Scientist: An arginine juts from one of the target's helices, between two acidic side chains of a 77-residue minibinder. The target is an HMG box domain-containing protein from a viral metagenome.

The target sequence is: MTHLPFHNDTVSLQHLWFESHKNIIATVCIKLGQHDKIAELTASLLGDALKIKAMKDPDKPKRPTSGYLYFCQDARPNIMKKMGKNNAKLVLGDIAKELGKQWKALSDNKREVYDVKSKKDKERYEEDMEKYNTNH

The starting binder is: SLEDFVEIIKELIEIIEELVKKSGPEFKEEFEDAKEIFEMIEEQVDDDDDDEEIFELLQDVFQWLMEILKKILKKNQ

Predicted structure:
């Protein structure tokens, strides 16, 4: 699977995403009798996705990583491999559903592993923010 | 930017929430599960964040929300 780097090709990825979902937005508006909102909702939902926000302060520390995100880093590759292996057709939306299901099913001991990682990263963030605030 | 993507997903959530109330109450539990996952990811988004892993997680939950929307629309045909 070829993945374009997000930073360098964000516009083309956002364009493909915009085109793939534009018809669903219009269908919702038509079925709800809100035909006059199609252009407004399309622009609101997808228009700003085509802009790349410039980085404002490269020295500002990154926010702490949560236990859930550490879990996703571990679990997501295996979920994607399992889904490709068991089904020739990838079902959109199943990755997030499975991640959430596995997160809720974690034992307390397994959950604590990720909570410890998050706590350590919070300590990193607090140290980094102290340095950042001193320089400002 | 991730902030722009978060705003798009919030607007999608508002649309689906209204549809669940009016046309698809049987989807409420799945919708609330997807919404909860989004909220956990949203907490990680910073103003200047370009994290590819967070973008992938946002894309995953966006696709889940779109599948819920498609199910509601199919029922109401």
């Amino acid at each position: 699977m070829t993945h374009l780097p997000f930073h360098n090709d964000t516009v083309s990825l956002q364009h493909l995403w915009f085109e793939s979902h534009k018809n669903i937005i219009a269908t919702v508006c038509i079925k709800l009798g809100q035909h006059d909102k199609i252009a407004e909702l399309t622009a609101s939902l997808l228009g700003d996705a085509l802009k790349i926000k410039a980085m404002k302060d490269p020295d500002k520390p990154k926010r702490p990583t949560s236990g859930y995100l550490y879990f996703c880093q571990d679990a997501r590759p295996n979920i994607m491999k399992k889904m490709g292996k068991n089904n020739a057709k990838l079902v959109l939306g199943d990755i997030a559903k499975e991640l959430g299901k596995q997160w809720k099913a974690l034992s307390d001991n397994k959950r604590e592993v990720y909570d410890v990682k998050s706590k350590k990263d919070k300590e990193r963030y607090e140290e980094d923010m102290e340095k950042y605030n001193t320089n400002h | 930017s991730l902030e722009d993507f978060v705003e798009i997903i919030k607007e999608l959530i508002e649309i689906i929430e209204e549809l669940v109330k009016k046309s698809g109450p049987e989807f409420k539990e799945e919708f609330e599960d997807a919404k909860e996952i989004f909220e956990m990811i949203e907490e990680q988004v910073d103003d200047d964040d370009d994290d590819e892993e967070i973008f992938e997680l946002l894309q995953d939950v966006f696709q889940w929300l779109m599948e819920i929307l498609k199910k509601i629309l199919k029922k109401n045909q």

Colleague: Every structure and outcome here comes from computation, and none from experiment. Each mutant is compared with the parent sequence, meaning the best design so far.

Scientist: What does E to L at position 18 of the binder do?

Colleague: It is predicted to be tolerated, and the parent sequence stays. Neither side chain at this helix 1 position holds a target contact, though the pose shifts and binder I15 meets target K22.

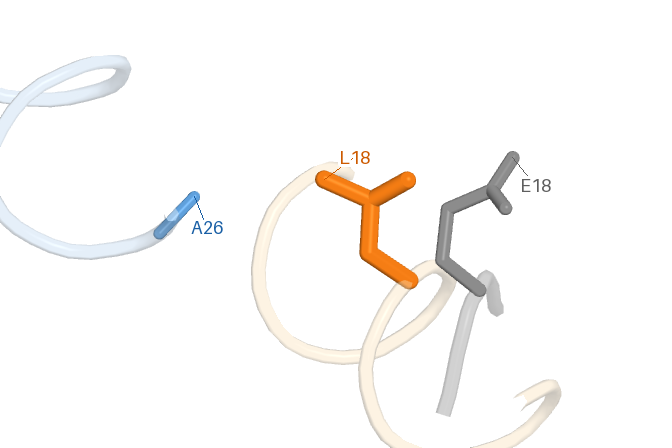
E to L at position 18 near target A26, with the old side chain gray, the new one orange and the target blue. Throughout, dashed lines are the polar contacts of just the one model drawn; the text follows the consensus of the predictions, so the two can differ.

Scientist: And V to E at position 45?

Colleague: That ranks lower and is dropped. The loop valine grazes target R63, while glutamate finds no steady partner. The binder shifts, bringing its D51 and I54 against that arginine, so the contacts don't readily explain the loss.

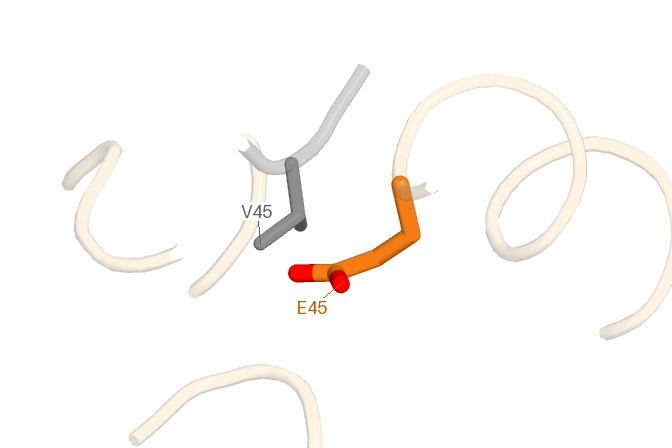
V to E at position 45, with no target residue near enough to draw.

Scientist: What about I to W at position 8, Q to H at 44, F to V at 55 and L to D at 57?

Colleague: A large predicted loss, with no reliable pose. In the parent sequence, I8 touches target L45, Q44 hydrogen-bonds to the backbone of target P64 and S66, and L57 rests on target L69 and C72. Burying a charge at 57 could be costly, but no change is isolated.

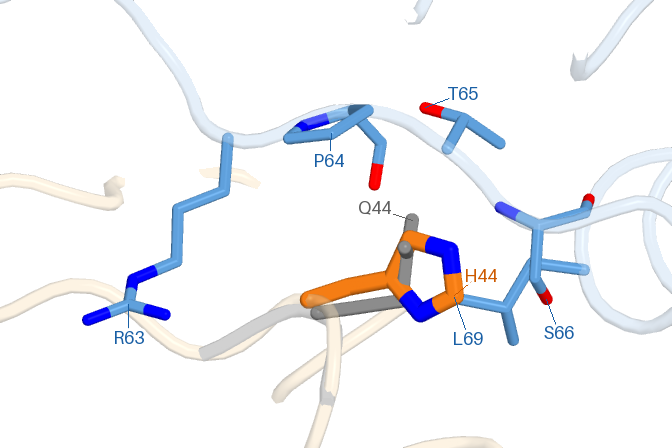
Q to H at position 44, with target R63, P64, T65, S66 and L69.

Scientist: How does W to Y at position 64 fare?

Colleague: It comes out ahead in the prediction and becomes the parent sequence. Both rings reach from helix 3 to target G93, A96 and K97. The pose shifts and binder I37 leaves target Y68. The smaller ring may fit more easily against the target helix, though the contacts alone don't show why.

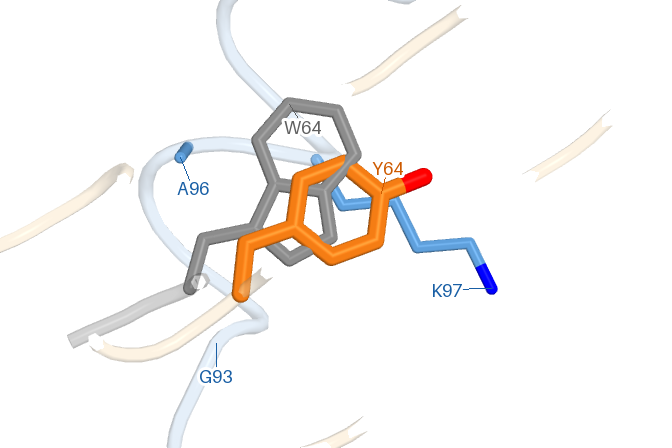
W to Y at position 64, with target G93, A96 and K97.

Scientist: And L to F at position 69 of the binder?

Colleague: It ranks about level and isn't kept. The helix 3 leucine touches target V28, whereas phenylalanine has no lasting partner. In the shifted pose, binder I8 meets target F18, perhaps compensating.

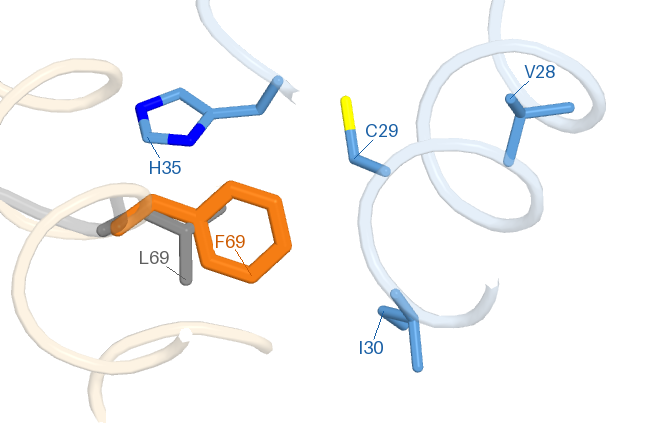
L to F at position 69, with target V28, C29, I30 and H35.

Scientist: Suppose we combine F to Y at position 5, Q to F at 44, F to A at 55 and F to Y at 62?

Colleague: That mutant comes out behind in the prediction. Binder Y5 and Y62 gain hydrogen bonds to target Q14 and H21 respectively, but A55 loses the packing against target F18. Binder F44 still touches target S66, yet its ring cannot replace glutamine's hydrogen bonds to the backbone. Either loss might contribute.

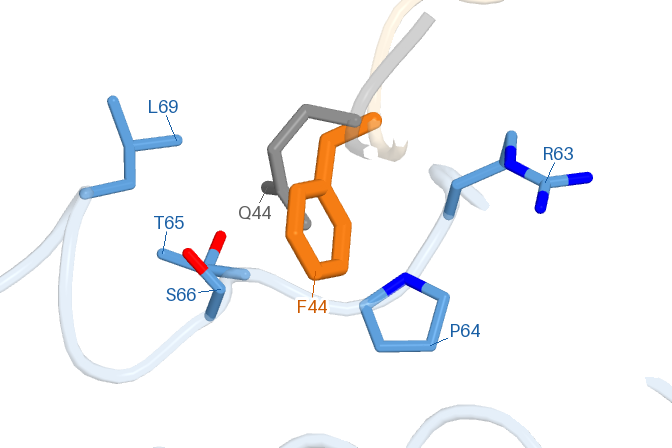
Q to F at position 44, with target R63 through S66 and L69.

Scientist: What happens with Y to L at position 64?

Colleague: A predicted loss, so tyrosine stays. Leucine reaches the same target G93, A96 and K97, but binder E30 loses its salt bridge to that lysine. A flat ring probably covers the shallow glycine and alanine surface better than a branched chain.

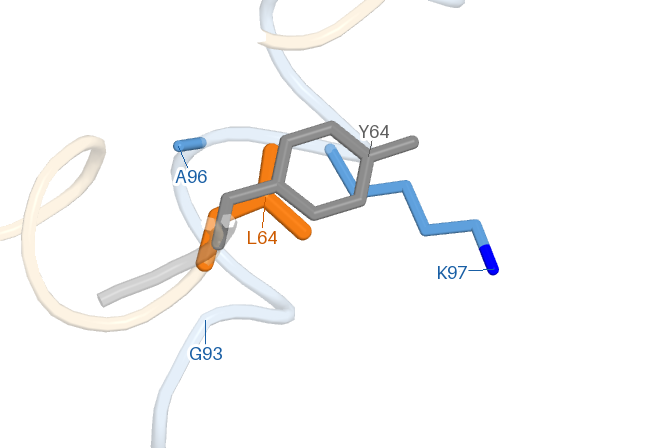
Y to L at position 64, with target G93, A96 and K97.

Scientist: And Y to R at position 64?

Colleague: It is predicted to be very damaging. Arginine gives up target A96 and puts a positive charge beside target K97, which suggests repulsion. As the pose shifts, binder E30 loses its salt bridge and binder I54 leaves target L69.

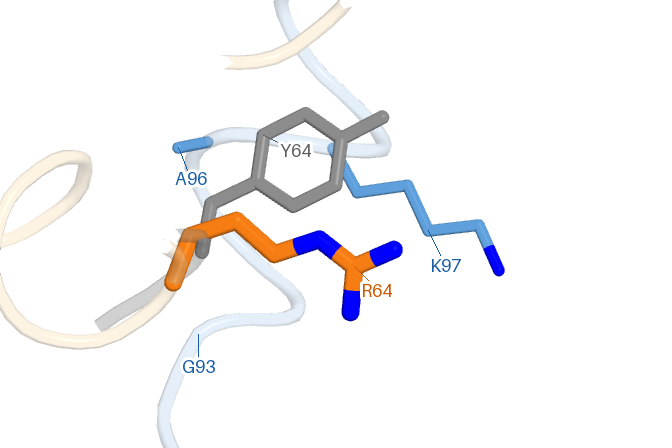
Y to R at position 64, with target G93, A96 and K97.

Scientist: How about I to M at position 15, E to Q at 30, L to Y at 57 and Y to W at 64?

Colleague: That ranks far worse. Position 15 loses target V28 and L32, neutral Q30 loses the salt bridge to target K97, and binder M40 leaves target W103. Binder Y57 adds target R76 to leucine's contacts, and W64 keeps tyrosine's. Tryptophan alone already ranks below tyrosine, but the other changes can't be separated.

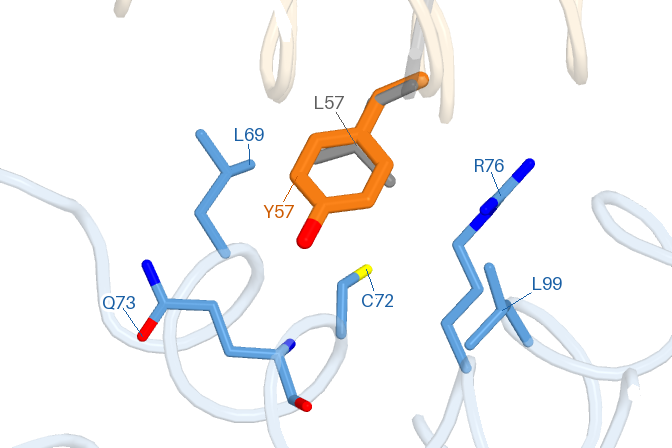
L to Y at position 57, with target L69, C72, Q73, R76 and L99.

Scientist: What of I to L at position 37?

Colleague: The prediction is essentially unchanged, and so the parent sequence stands. This helix 2 isoleucine lies against target G100. Leucine adds target Y68 and A96 in a shifted pose, so touching more residues need not bring a gain.

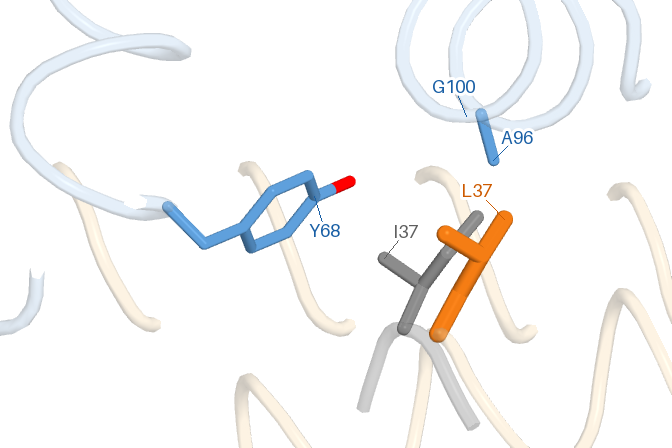
I to L at position 37, with target Y68, A96 and G100.

Scientist: And Y to P at position 64?

Colleague: It ranks far lower, and the binder can't be placed with confidence. Proline removes the aromatic ring covering target G93, A96 and K97. Lacking a backbone amide hydrogen, it probably also disrupts helix 3.

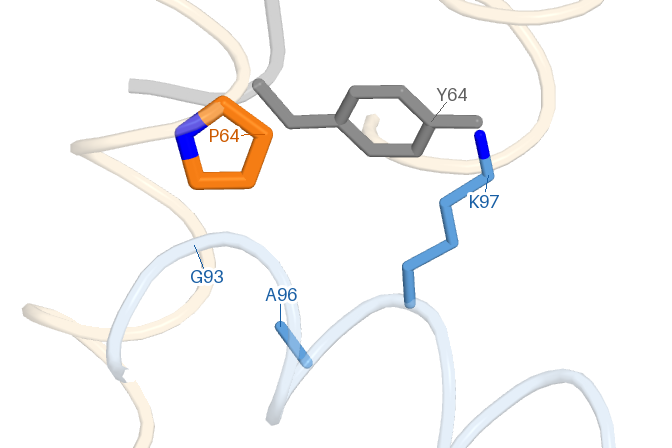
Y to P at position 64, with target G93, A96 and K97.

Scientist: What comes of E to M at position 36, Q to H at 44, D to L at 48 and L to I at 57?

Colleague: A large predicted loss, without a trustworthy pose. The changes remove acids that pair with target K104 and K60, and alter the residues facing target S66, L69 and C72. Both mutants carrying H44 lack a dependable pose, but both also change position 57, so histidine can't be singled out.

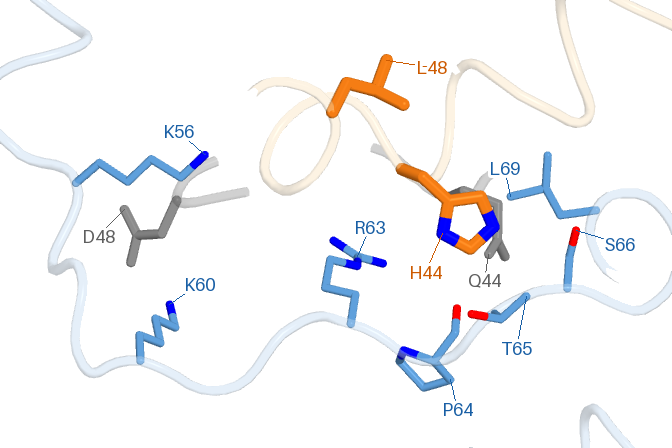
Q to H at position 44 and D to L at 48, with target K56, K60, R63 through S66 and L69.

Scientist: Does M to F at position 66 matter?

Colleague: It is predicted to be tolerated, but isn't carried forward. The helix 3 methionine only brushes target I25, and phenylalanine makes no steady contact, so little seems at stake.

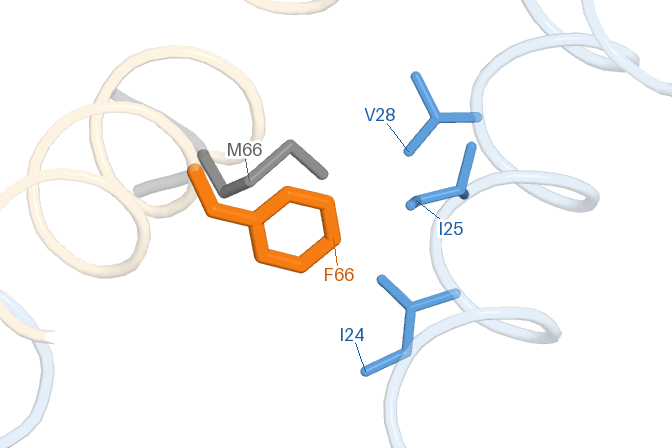
M to F at position 66, with target I24, I25 and V28.

Scientist: And E to F at position 53?

Colleague: That is a predicted gain, and it joins Y64 in the parent sequence. The helix 3 glutamate hydrogen-bonds to target Q73. Phenylalanine gives up that bond but lies across target C72, Q73 and R76. Glutamine and arginine have nonpolar stems, and covering them may be worth more than an exposed hydrogen bond.

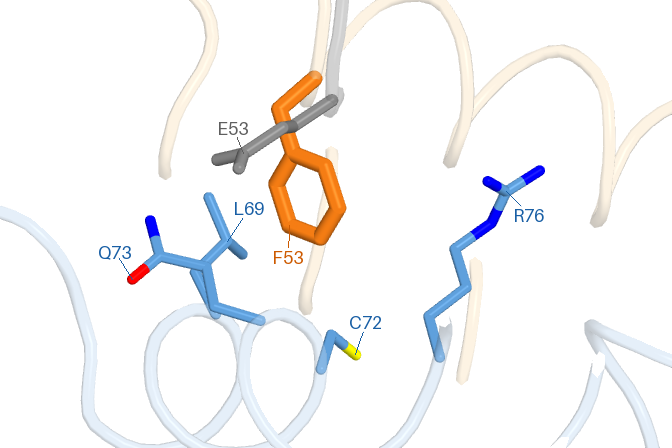
E to F at position 53, with target L69, C72, Q73 and R76.

Scientist: What about L to I at position 73?

Colleague: It ranks much the same, and leucine stays. Neither version of this helix 3 residue engages the target consistently.

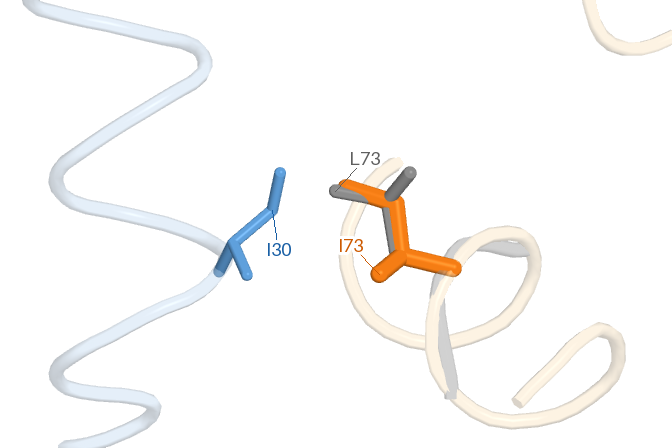
L to I at position 73 near target I30, with the old binder laid onto the new pose.

Scientist: Take E to P at position 36, D to F at 50, E to L at 56 and D to N at 60. What then?

Colleague: The mutant comes out far behind in the prediction. Position 36 loses its salt bridge to target K104, positions 56 and 60 lose theirs to target R76, and position 50 leaves target K53. Binder N60 still touches target I95 and A96, but the shifted pose separates binder E30 from target K97 and binder L57 from target L69. Lost charge pairing and a proline in helix 2 are both plausible causes.

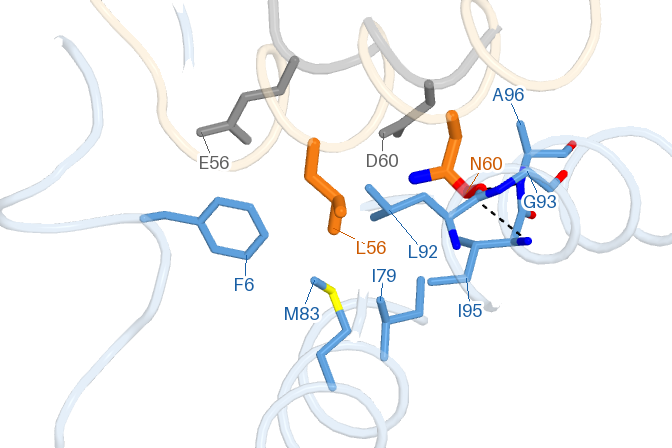
D to N at position 60 and E to L at 56, with target residues including I79, L92, I95 and A96.

Scientist: And E to D at position 7, I to E at 15, Q to D at 44 and D to E at 50?

Colleague: Together they are predicted to be advantageous, and all are kept. Binder D44 gives up glutamine's contacts with target R63, P64 and T65, but retains target L69 and hydrogen-bonds to both the backbone and side chain of target S66. The pose shifts and binder I41 meets target Y68. Binder D7 and E15 have no steady partners, and E50 only skims target K53. Aspartate may suit the start of that target helix, where backbone amides are free, but no mutant isolates it.

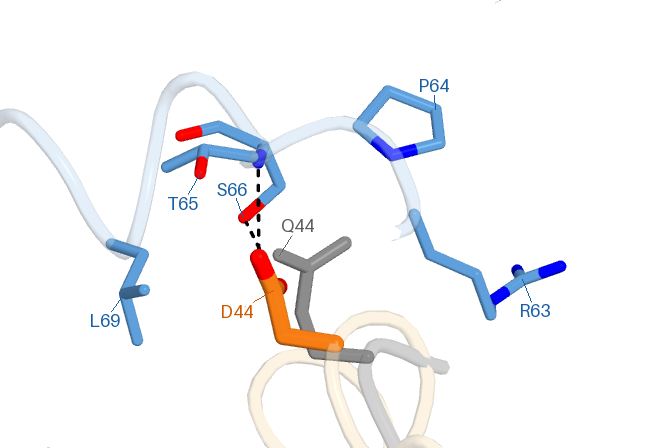
Q to D at position 44, with target R63 through S66 and L69.

Scientist: Which design is best overall?

Colleague: That one, which ranks far higher than the start and has a confidently predicted interface. It carries D7, E15, D44, E50, F53 and Y64.

Its sequence is: SLEDFVDIIKELIEEIEELVKKSGPEFKEEFEDAKEIFEMIEEDVDDDDEDEFIFELLQDVFQYLMEILKKILKKNQ

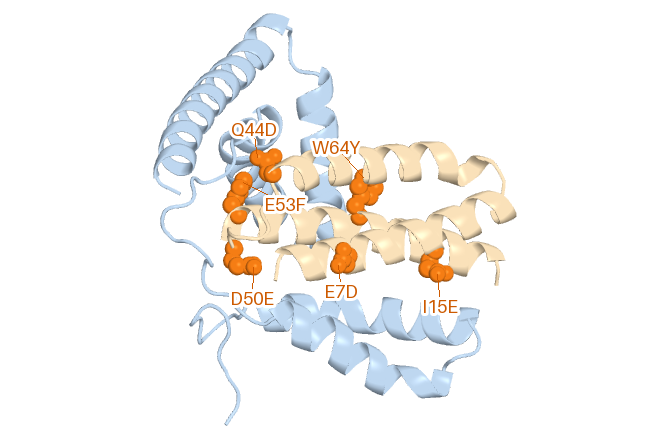
The whole final complex, with the target pale blue, the binder pale orange and side chains that differ from the start as orange spheres.

Scientist: So what does this target want from a binder?

Colleague: The predictions favor a nonpolar face on binder helices 2 and 3, edged with acids. Tyrosine is the preferred residue among those tried at 64, over target G93, A96 and K97. Phenylalanine suits 53, joining binder I54 and L57 around target L69 and C72. Binder I37, M40 and I41 cover target G100, W103 and Y68, with leucine also accepted at 37. At 44, the favored designs have a hydrogen-bonding side chain facing target S66.

Around that face, binder E30 pairs with target K97, D33 and E36 with target K104, E56 and D60 with target R76, and the loop's D48, D49 and D51 with target K60 and K62. The predictions argue against leucine, positive charge or proline at 64, glutamate at 45, and combinations that strip those acids or replace L57. Single changes at binder 18, 66, 69 and 73, outside the final interface, make little predicted difference.